# Reading a minibinder interface on a YbaK-domain protein

The binder covered a surface made of a helix near the target's N-terminus, the charged loop after it, and neighbouring strands and loops. The target was a YbaK/aminoacyl-tRNA synthetase-associated domain-containing protein from Sorangium cellulosum, and the binder was a helical miniprotein of 74 residues. All structures and outcomes here are computed predictions, untested by experiment.

Target sequence: MGAAMADELVSHHVRGFARERPCDFESSDPGAVAGWLEGKLGYAVTVPAVSGARLLGARLCQIGETRTAALMYESGDKPLTVFVPPPGSDAATAARALAGRGVGCTRGPLGNAICARSVEQPVLAVAEVDVAALAPALGRP

Starting binder: MEETERERQLRERTRFIRSMFEVAPFDEEKRLLFKKLVAGPGGEDDLTEDNRFFVEVFEKAFVEDLAERAAAEQ

Predicted structure:
């Protein structure tokens, strides 16, 4: 994963949870969140089950020139962002490259974990946890 | 009886920042990078009240973290 992409993901993660209201749409219902996102963005979003994480809702962000879904979770009292980029975007390509055949992780610029999964729909997860904790949570239902 | 919104935000942001220090020790380079990433694409001129507050909480926590690490080394 390129340094510029990692910086951008971490910037969106920290800025999102720095907001007074982090979510543009607050809901713990994956179906409602997916429906809201598809209506706003024009592409289908599958909300991944993340083990031990509670879905807070979603917001919209821009990665490069691409409007991108950001799913917001709380895992063990810690913020977690899962980006679900549109098909054909640079972020989707980066997610596939990092994920390989399963789940792949790297250390972000602030020492946080950035993990990707590409099965079904590419996603990029960011959290201030050990990769040993985030990778299994992202790879399991 | 109820925690004020400001007190809740302070507690949550302090917890978030402490978790970053736990994952990786911050040196001066990472401190500056954190502030740059919080500022976003518009830079420091584009700081919102929320981002400014978050940076203030970070600066205080960073000083405390340095003191804790220095004490632990002795």
């Amino acid at each position: 994963m390129g340094a510029a992409m990692a910086d951008e993901l971490v910037s969106h993660h920290v800025r999102g949870f720095a907001r007074e209201r982090p979510c543009d749409f607050e809901s713990s219902d994956p179906g409602a969140v997916a429906g809201w996102l598809e209506g706003k963005l024009g592409y289908a979003v599958t909300v991944p089950a993340v083990s031990g994480a509670r879905l807070l809702g979603a917001r919209l962000c821009q990665i490069g020139e691409t409007r991108t879904a950001a799913l917001m979770y709380e895992s063990g009292d810690k913020p977690l962002t899962v980006f679900v980029p549109p098909p054909g975007s640079d972020a989707a390509t980066a997610a596939r490259a990092l994920a390989g055949r399963g789940v792949g992780c790297t250390r972000g610029p602030l020492g946080n974990a950035i993990c990707a999964r590409s099965v079904e729909q590419p996603v990029l997860a960011v959290a201030e946890v050990d990769v040993a904790a985030l990778a299994p949570a992202l790879g399991r239902p | 009886m109820e925690e004020t919104e400001r007190e809740r935000q302070l507690r949550e942001r302090t917890r978030f920042i402490r978790s970053m220090f736990e994952v990786a020790p911050f040196d001066e380079e990472k401190r500056l990078l954190f502030k740059k990433l919080v500022a976003g694409p518009g830079g420091e001129d584009d700081l919102t009240e929320d981002n400014r507050f978050f940076v203030e909480v970070f600066e205080k926590a960073f000083v405390e973290d340095l003191a804790e690490r220095a004490a632990a080394e002795q």

Binder helix 1 ran past target F17, A18, K78 and E128, helix 2 lay against target S11, R15 and L110, and helix 3 reached target A18 to E20. Mutations always name binder residues. Each design was built from and compared with the parent, the best design up to that point.

## 1. R13Q, A24L, A39F

Binder R13 packed on target A18 and hydrogen-bonded to its backbone. A24 grazed target L110 and G111, and A39 grazed target R15. The design was predicted to bind worse. The pose shifted, Q13 bonded to the backbone of target F17, and L24 packed against target L110 to N112 and E128, while F39 gained nothing. The added bulk may have displaced the binder, though no mutation could be singled out.

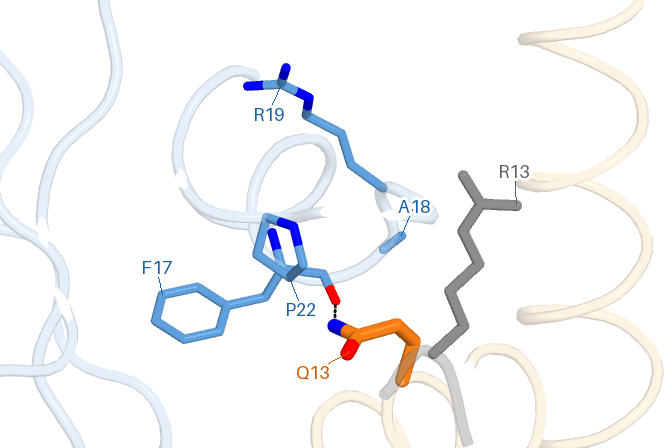
R13Q near target F17, A18 and P22, with the old binder laid onto the new pose; in close-ups the old side chain is gray, the new one orange and the target blue. In every panel, a dashed line is a polar contact in that particular model; the discussion ignores those that don't recur across predictions.

## 2. Q9R

Binder Q9, in helix 1, only brushed target E20. Predicted binding stayed about the same, so the parent was kept. In a shifted pose, R9 formed a salt bridge with E20 but also approached target R21. Attraction and repulsion may have cancelled.

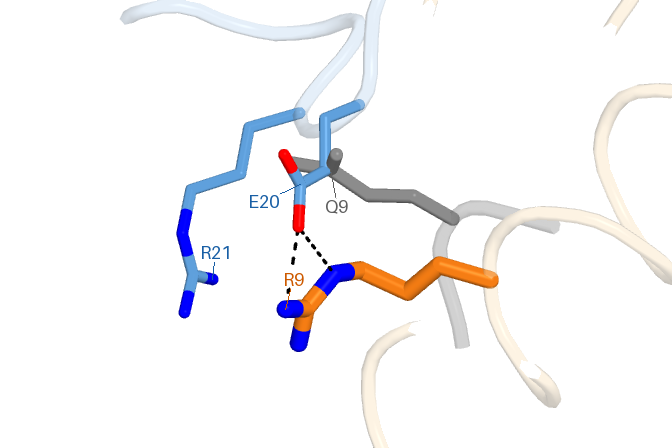
Q9R beside target E20 and R21, with the old binder laid onto the new pose.

## 3. Q9E, E22L, F34H

Binder Q9 lay near target E20, E22 formed a salt bridge with target K78, and F34 packed on target L110. This variant was predicted to bind far worse, and could not be placed reliably. Losing a charge pair, making a hydrophobic contact more polar, or setting an acid near E20 could each have contributed.

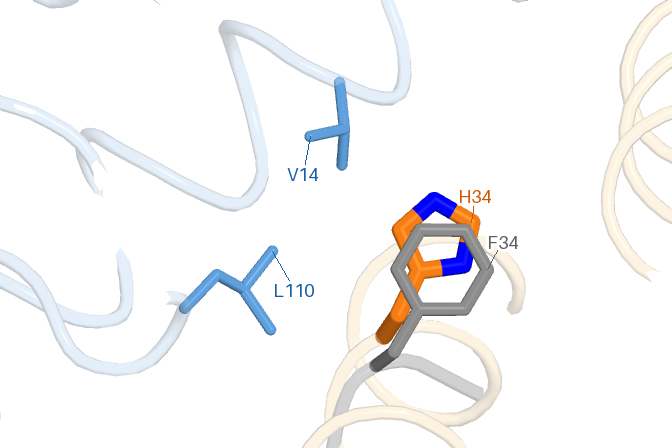
F34H with target V14 and L110.

## 4. Q9E, L37M

Binder Q9 skimmed target E20. In helix 2, L37 packed on target D7, S11 and L110, with a backbone hydrogen bond to S11. The pair was predicted to bind far worse. E9 sat against E20, while M37 kept the hydrogen bond but traded L110 for target V10 and P109. Adjacent acids may have repelled, or flexible methionine may have fitted less snugly than leucine.

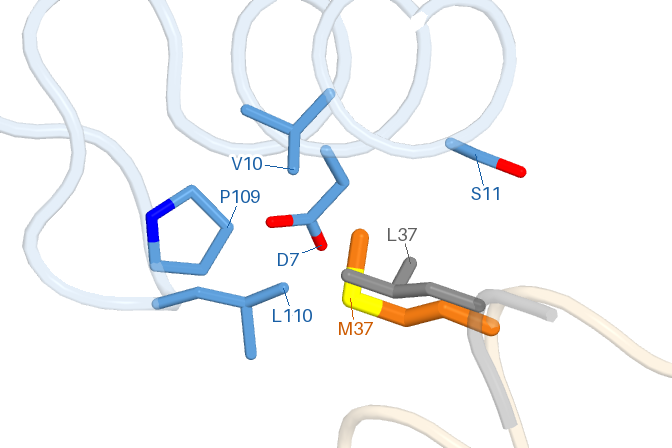
L37M among target D7, V10, S11, P109 and L110.

## 5. Q9K, L37S, A39D

Binder Q9 and A39 lightly touched target E20 and R15, respectively, and L37 rested between target D7, S11 and L110. Predicted binding was far worse. S37 retained only the backbone bond to S11, K9 packed on E20 near target R21, and D39 hardly met R15. Serine's lost packing was the likeliest cause, since another positive residue at position 9 had been neutral.

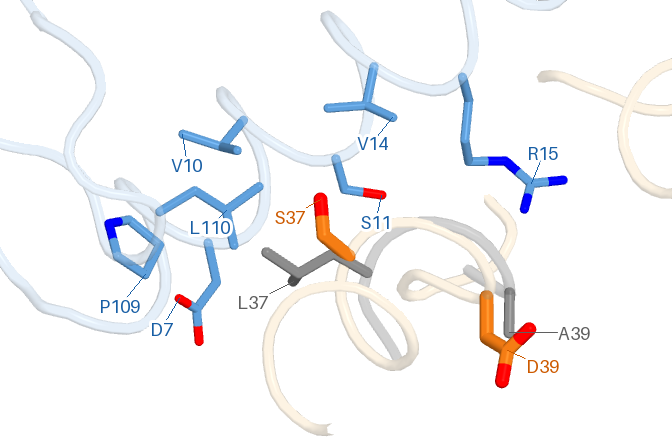
L37S and A39D with target D7, S11, R15 and L110.

## 6. S19K, V23A

In helix 1, binder S19 touched target K78, and V23 packed on target G111, E128 and V129. The result was predicted to bind far worse. K19 made a salt bridge with target D77, but A23 reached only E128. The exposed charge pair perhaps could not repay the lost packing, or lysine was itself unwelcome near K78.

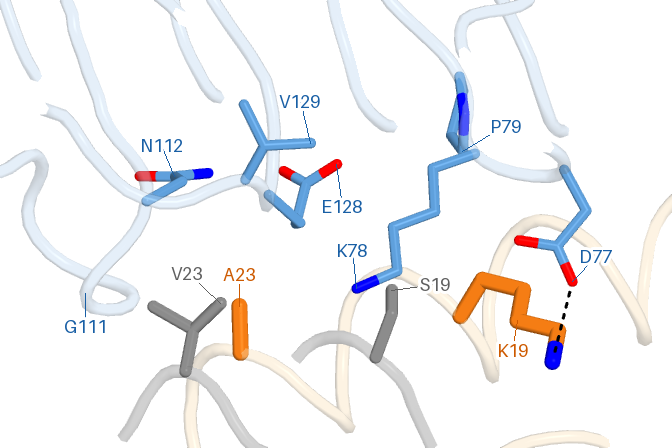
V23A and S19K with target D77, K78, G111, E128 and V129.

## 7. R13L, A39R

Binder R13 packed on and hydrogen-bonded to target A18, while A39 scarcely reached target R15. The design was predicted to bind better and became the parent. L13 still packed on A18, and binder Q9 took over the bond to its backbone. R39 gained a backbone hydrogen bond with R15. The shorter leucine may have made room for Q9, although either mutation could have supplied the gain.

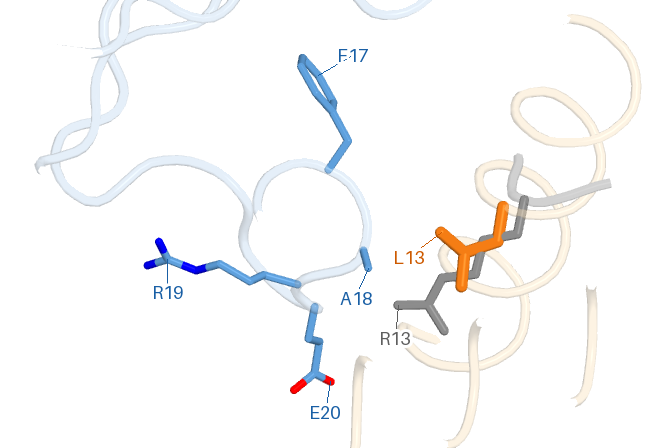
R13L beside target F17, A18, R19 and E20.

## 8. R15I, S19G, N51R

Binder R15 packed on target D77, S19 touched target K78, and N51, in helix 3, grazed target R15 and A18. Binding was predicted to be far worse, with no dependable placement on the target. Plausibly, isoleucine suited the acidic D77 poorly, glycine loosened helix 1, or R51 repelled target R15.

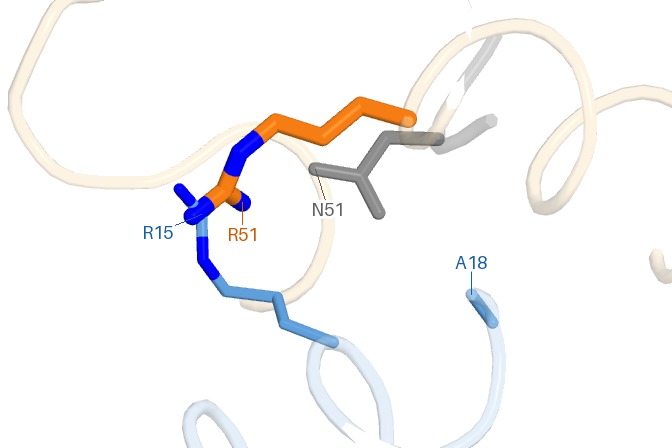
N51R near target R15 and A18, with the variant laid onto the earlier design's pose.

## 9. K30M, L37Q

Binder K30 leaned on target L110. L37 packed on target D7, V10, S11 and L110 and hydrogen-bonded to S11 through the backbone. This design was predicted to bind far worse, and its pose was uncertain. As with serine, a polar side chain probably suited the partly hydrophobic site at position 37 poorly, though K30M may have contributed.

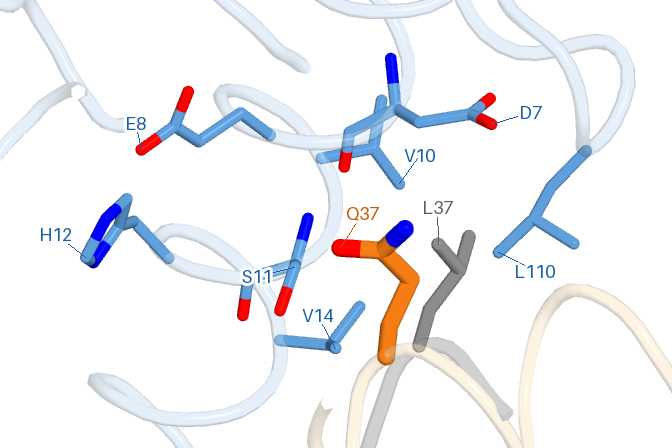
L37Q near target V10, S11 and L110, with the variant laid onto the earlier design's pose.

## 10. D45G

Binder D45 sat in the loop before helix 3, without steady target contact. The mutant was predicted to bind far worse. G45 made no steady contact either, but binder D50 lost its packing on target R19 and its bond to the backbone of target E20. Direct contacts did not explain the result; glycine may have loosened the loop that positioned helix 3.

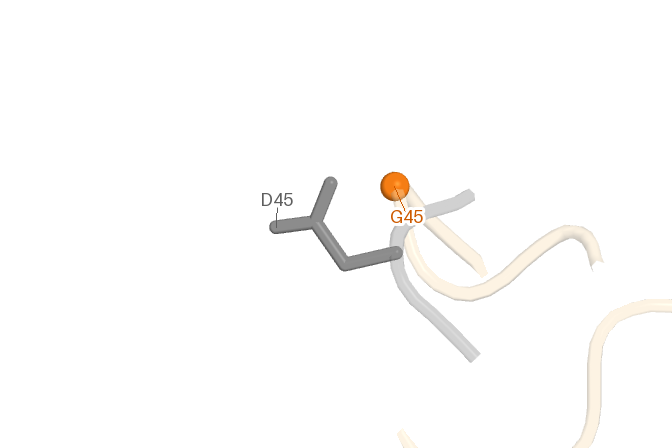
D45G, with no target residue close enough to be drawn.

## 11. Q9R, E12R, N51E

Binder Q9 bonded to the backbone of target A18 and packed on target E20. E12 had no steady partner, and N51 brushed target R15 and A18. Together the mutations were predicted to bind better, and all were carried forward. R9 kept glutamine's contacts, R12 hydrogen-bonded to the backbone of target F17 and R19, and E51 formed a salt bridge with R15. Arginine can reach exposed carbonyls at a helix end, and glutamate complements a basic residue. Those new contacts probably mattered most, as Q9R alone had been neutral in an earlier parent.

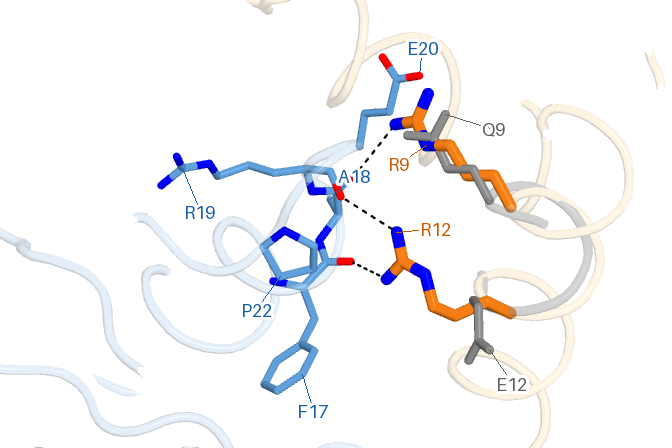
Q9R and E12R with target F17, A18, R19 and E20.

## 12. L13M, F16V, M20K

Binder L13 now only grazed target F17 and A18. F16 nestled among target H13, V14, F17, P79 and E128, and M20 packed on E128. The design was predicted to bind far worse and yielded no trustworthy pose. Valine probably could not fill the aromatic ring's space, and a charge at position 20 may have disturbed the adjacent packing.

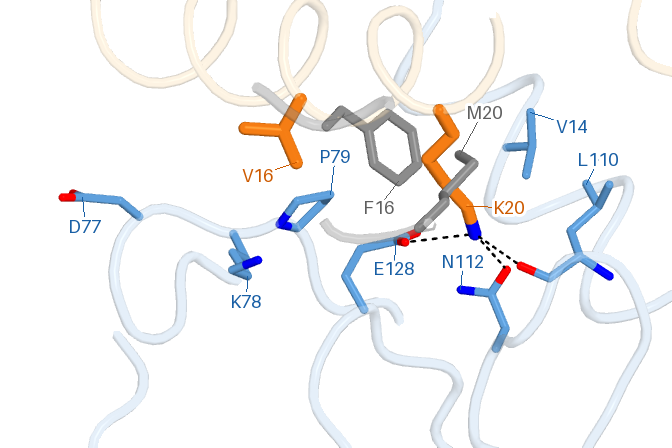
F16V and M20K with target V14, P79, L110 and E128.

## 13. V38L

Binder V38, late in helix 2, met target R15 only through a backbone hydrogen bond. This single mutation was predicted to bind better, giving a new parent. L38 kept the bond and packed on target V14 and R15. Binder F34 also reached V14, and binder P41 settled on target E8 and S11. Leucine's extra length apparently filled a gap against the target helix.

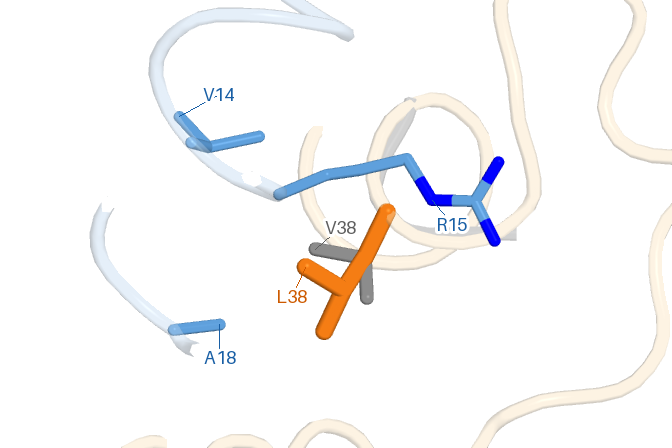
V38L facing target V14, R15 and A18.

## 14. L38V, E51D

Binder L38 packed on target V14 and R15, and E51 paired with R15. With both shortened, predicted binding was worse. V38 kept only its backbone bond, and D51 barely reached R15. The reversal agreed with the previous design and suggested that an acid also needed enough length to meet its partner.

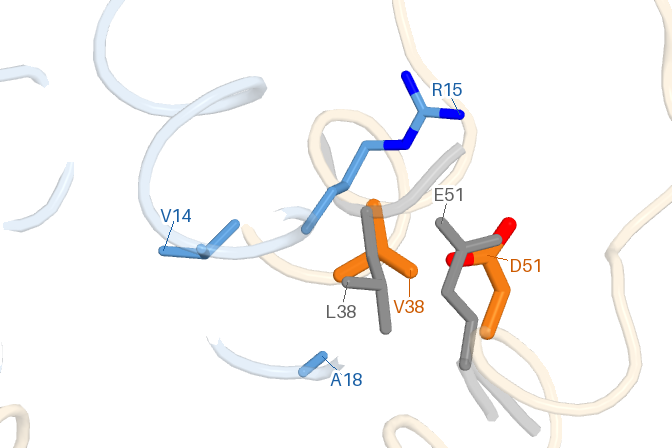
L38V and E51D opposite target V14, R15 and A18.

## 15. L38Y

Binder L38 lay on target V14 and R15, with a backbone bond to the latter. The tyrosine variant was predicted to bind far worse. Y38 packed on R15 and target A18 but lost V14 and the hydrogen bond, and binder P41 left target E8 and S11. The ring was probably too large for a space that valine underfilled and leucine fitted.

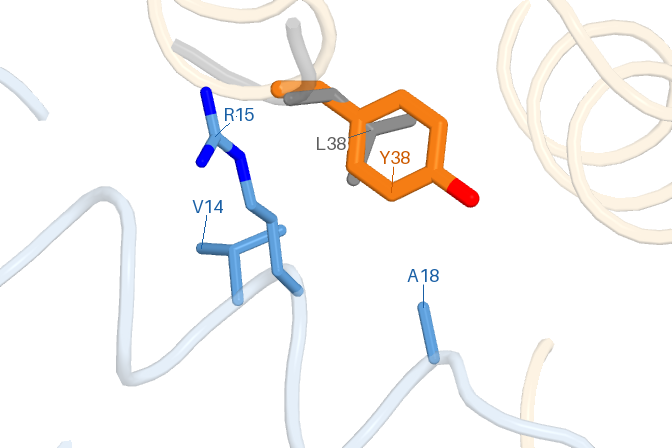
L38Y against target V14, R15 and A18.

## 16. R9Q, L13R, E51N

Binder R9 bonded to target A18 and packed on target E20, L13 skimmed target F17 and A18, and E51 paired with target R15. Restoring the starting residues gave a design predicted to bind far worse. R13 reclaimed the A18 backbone bond, Q9 kept only E20, and N51 lost the salt bridge. Binder L38 also lost its bond to R15, so a weaker hold on that arginine was a plausible cause.

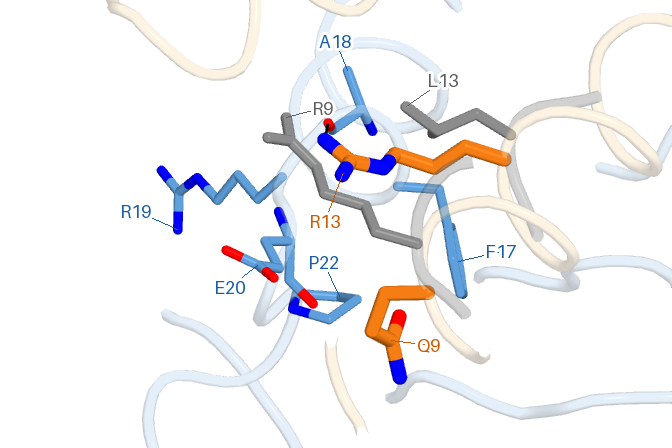
L13R and R9Q with target A18, R19 and E20.

## 17. M20F

Binder M20 packed on target E128. Phenylalanine there was predicted to bind worse. F20 added contacts with target V14, L110 and N112, but binder F16 lost E128 and binder P41 lost target E8 and S11. The rigid ring may have gained its contacts by pushing the rest of the interface out of place.

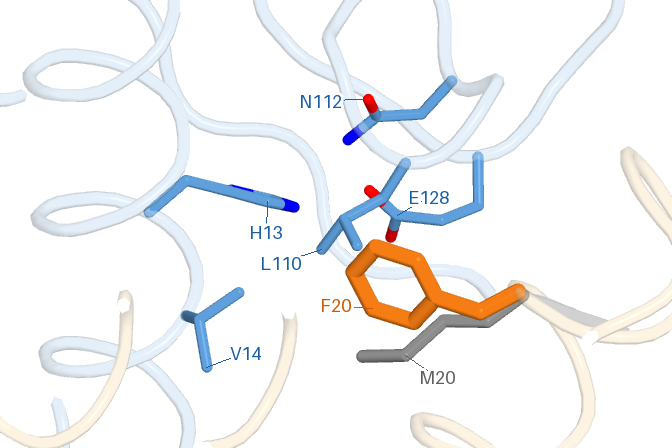
M20F among target V14, L110, N112 and E128.

## 18. R12K, L13I, F26Y

Binder R12 bonded to the backbone of target F17 and R19 and packed on target P22. L13 grazed F17 and target A18, and F26 rested on target L110. Despite the conservative substitutions, the design was predicted to bind worse. K12 had no steady contact, I13 brushed A18, and Y26 kept L110. Lysine likely could not replace arginine's broad, hydrogen-bonding guanidinium group.

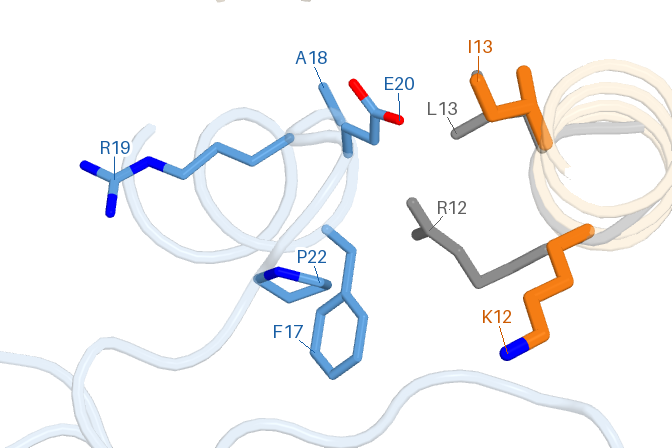
R12K and L13I near target F17, A18, R19 and P22.

## What the target wants

The best design overall was design 13, carrying Q9R, E12R, R13L, V38L, A39R and N51E. It was predicted to bind far better than the starting binder, with a confidently modelled interface.

Final binder: MEETERERRLRRLTRFIRSMFEVAPFDEEKRLLFKKLLRGPGGEDDLTEDERFFVEVFEKAFVEDLAERAAAEQ

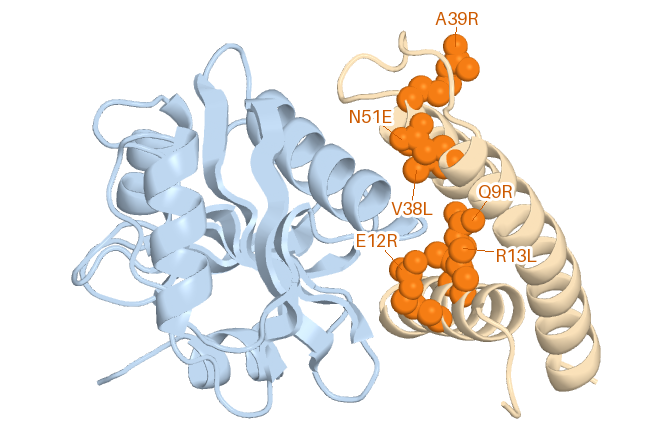
The final complex, with the target pale blue, the binder pale orange and side chains that differ from the start as orange spheres.

The predictions favored well-fitted hydrophobic side chains around target V14 and L110. On the binder, that meant phenylalanine at 16 and 34, methionine at 20, valine at 23, and leucine at 37 and 38. Single mutations supported the choices at 20 and 38; the others rested on combined changes.

Around this core, they favored arginines at binder 9 and 12 for the target backbone from F17 to R19, with leucine at 13. Binder E51 and D45 both paired with target R15 in the final model, and binder E22 paired with target K78.

The predictions argued against aromatic rings at binder 20 and 38 and glycine at 45. Less directly, they disfavored polar residues at 37, smaller ones at 16 and 23, lysine at 12, and an acid at 9 facing target E20.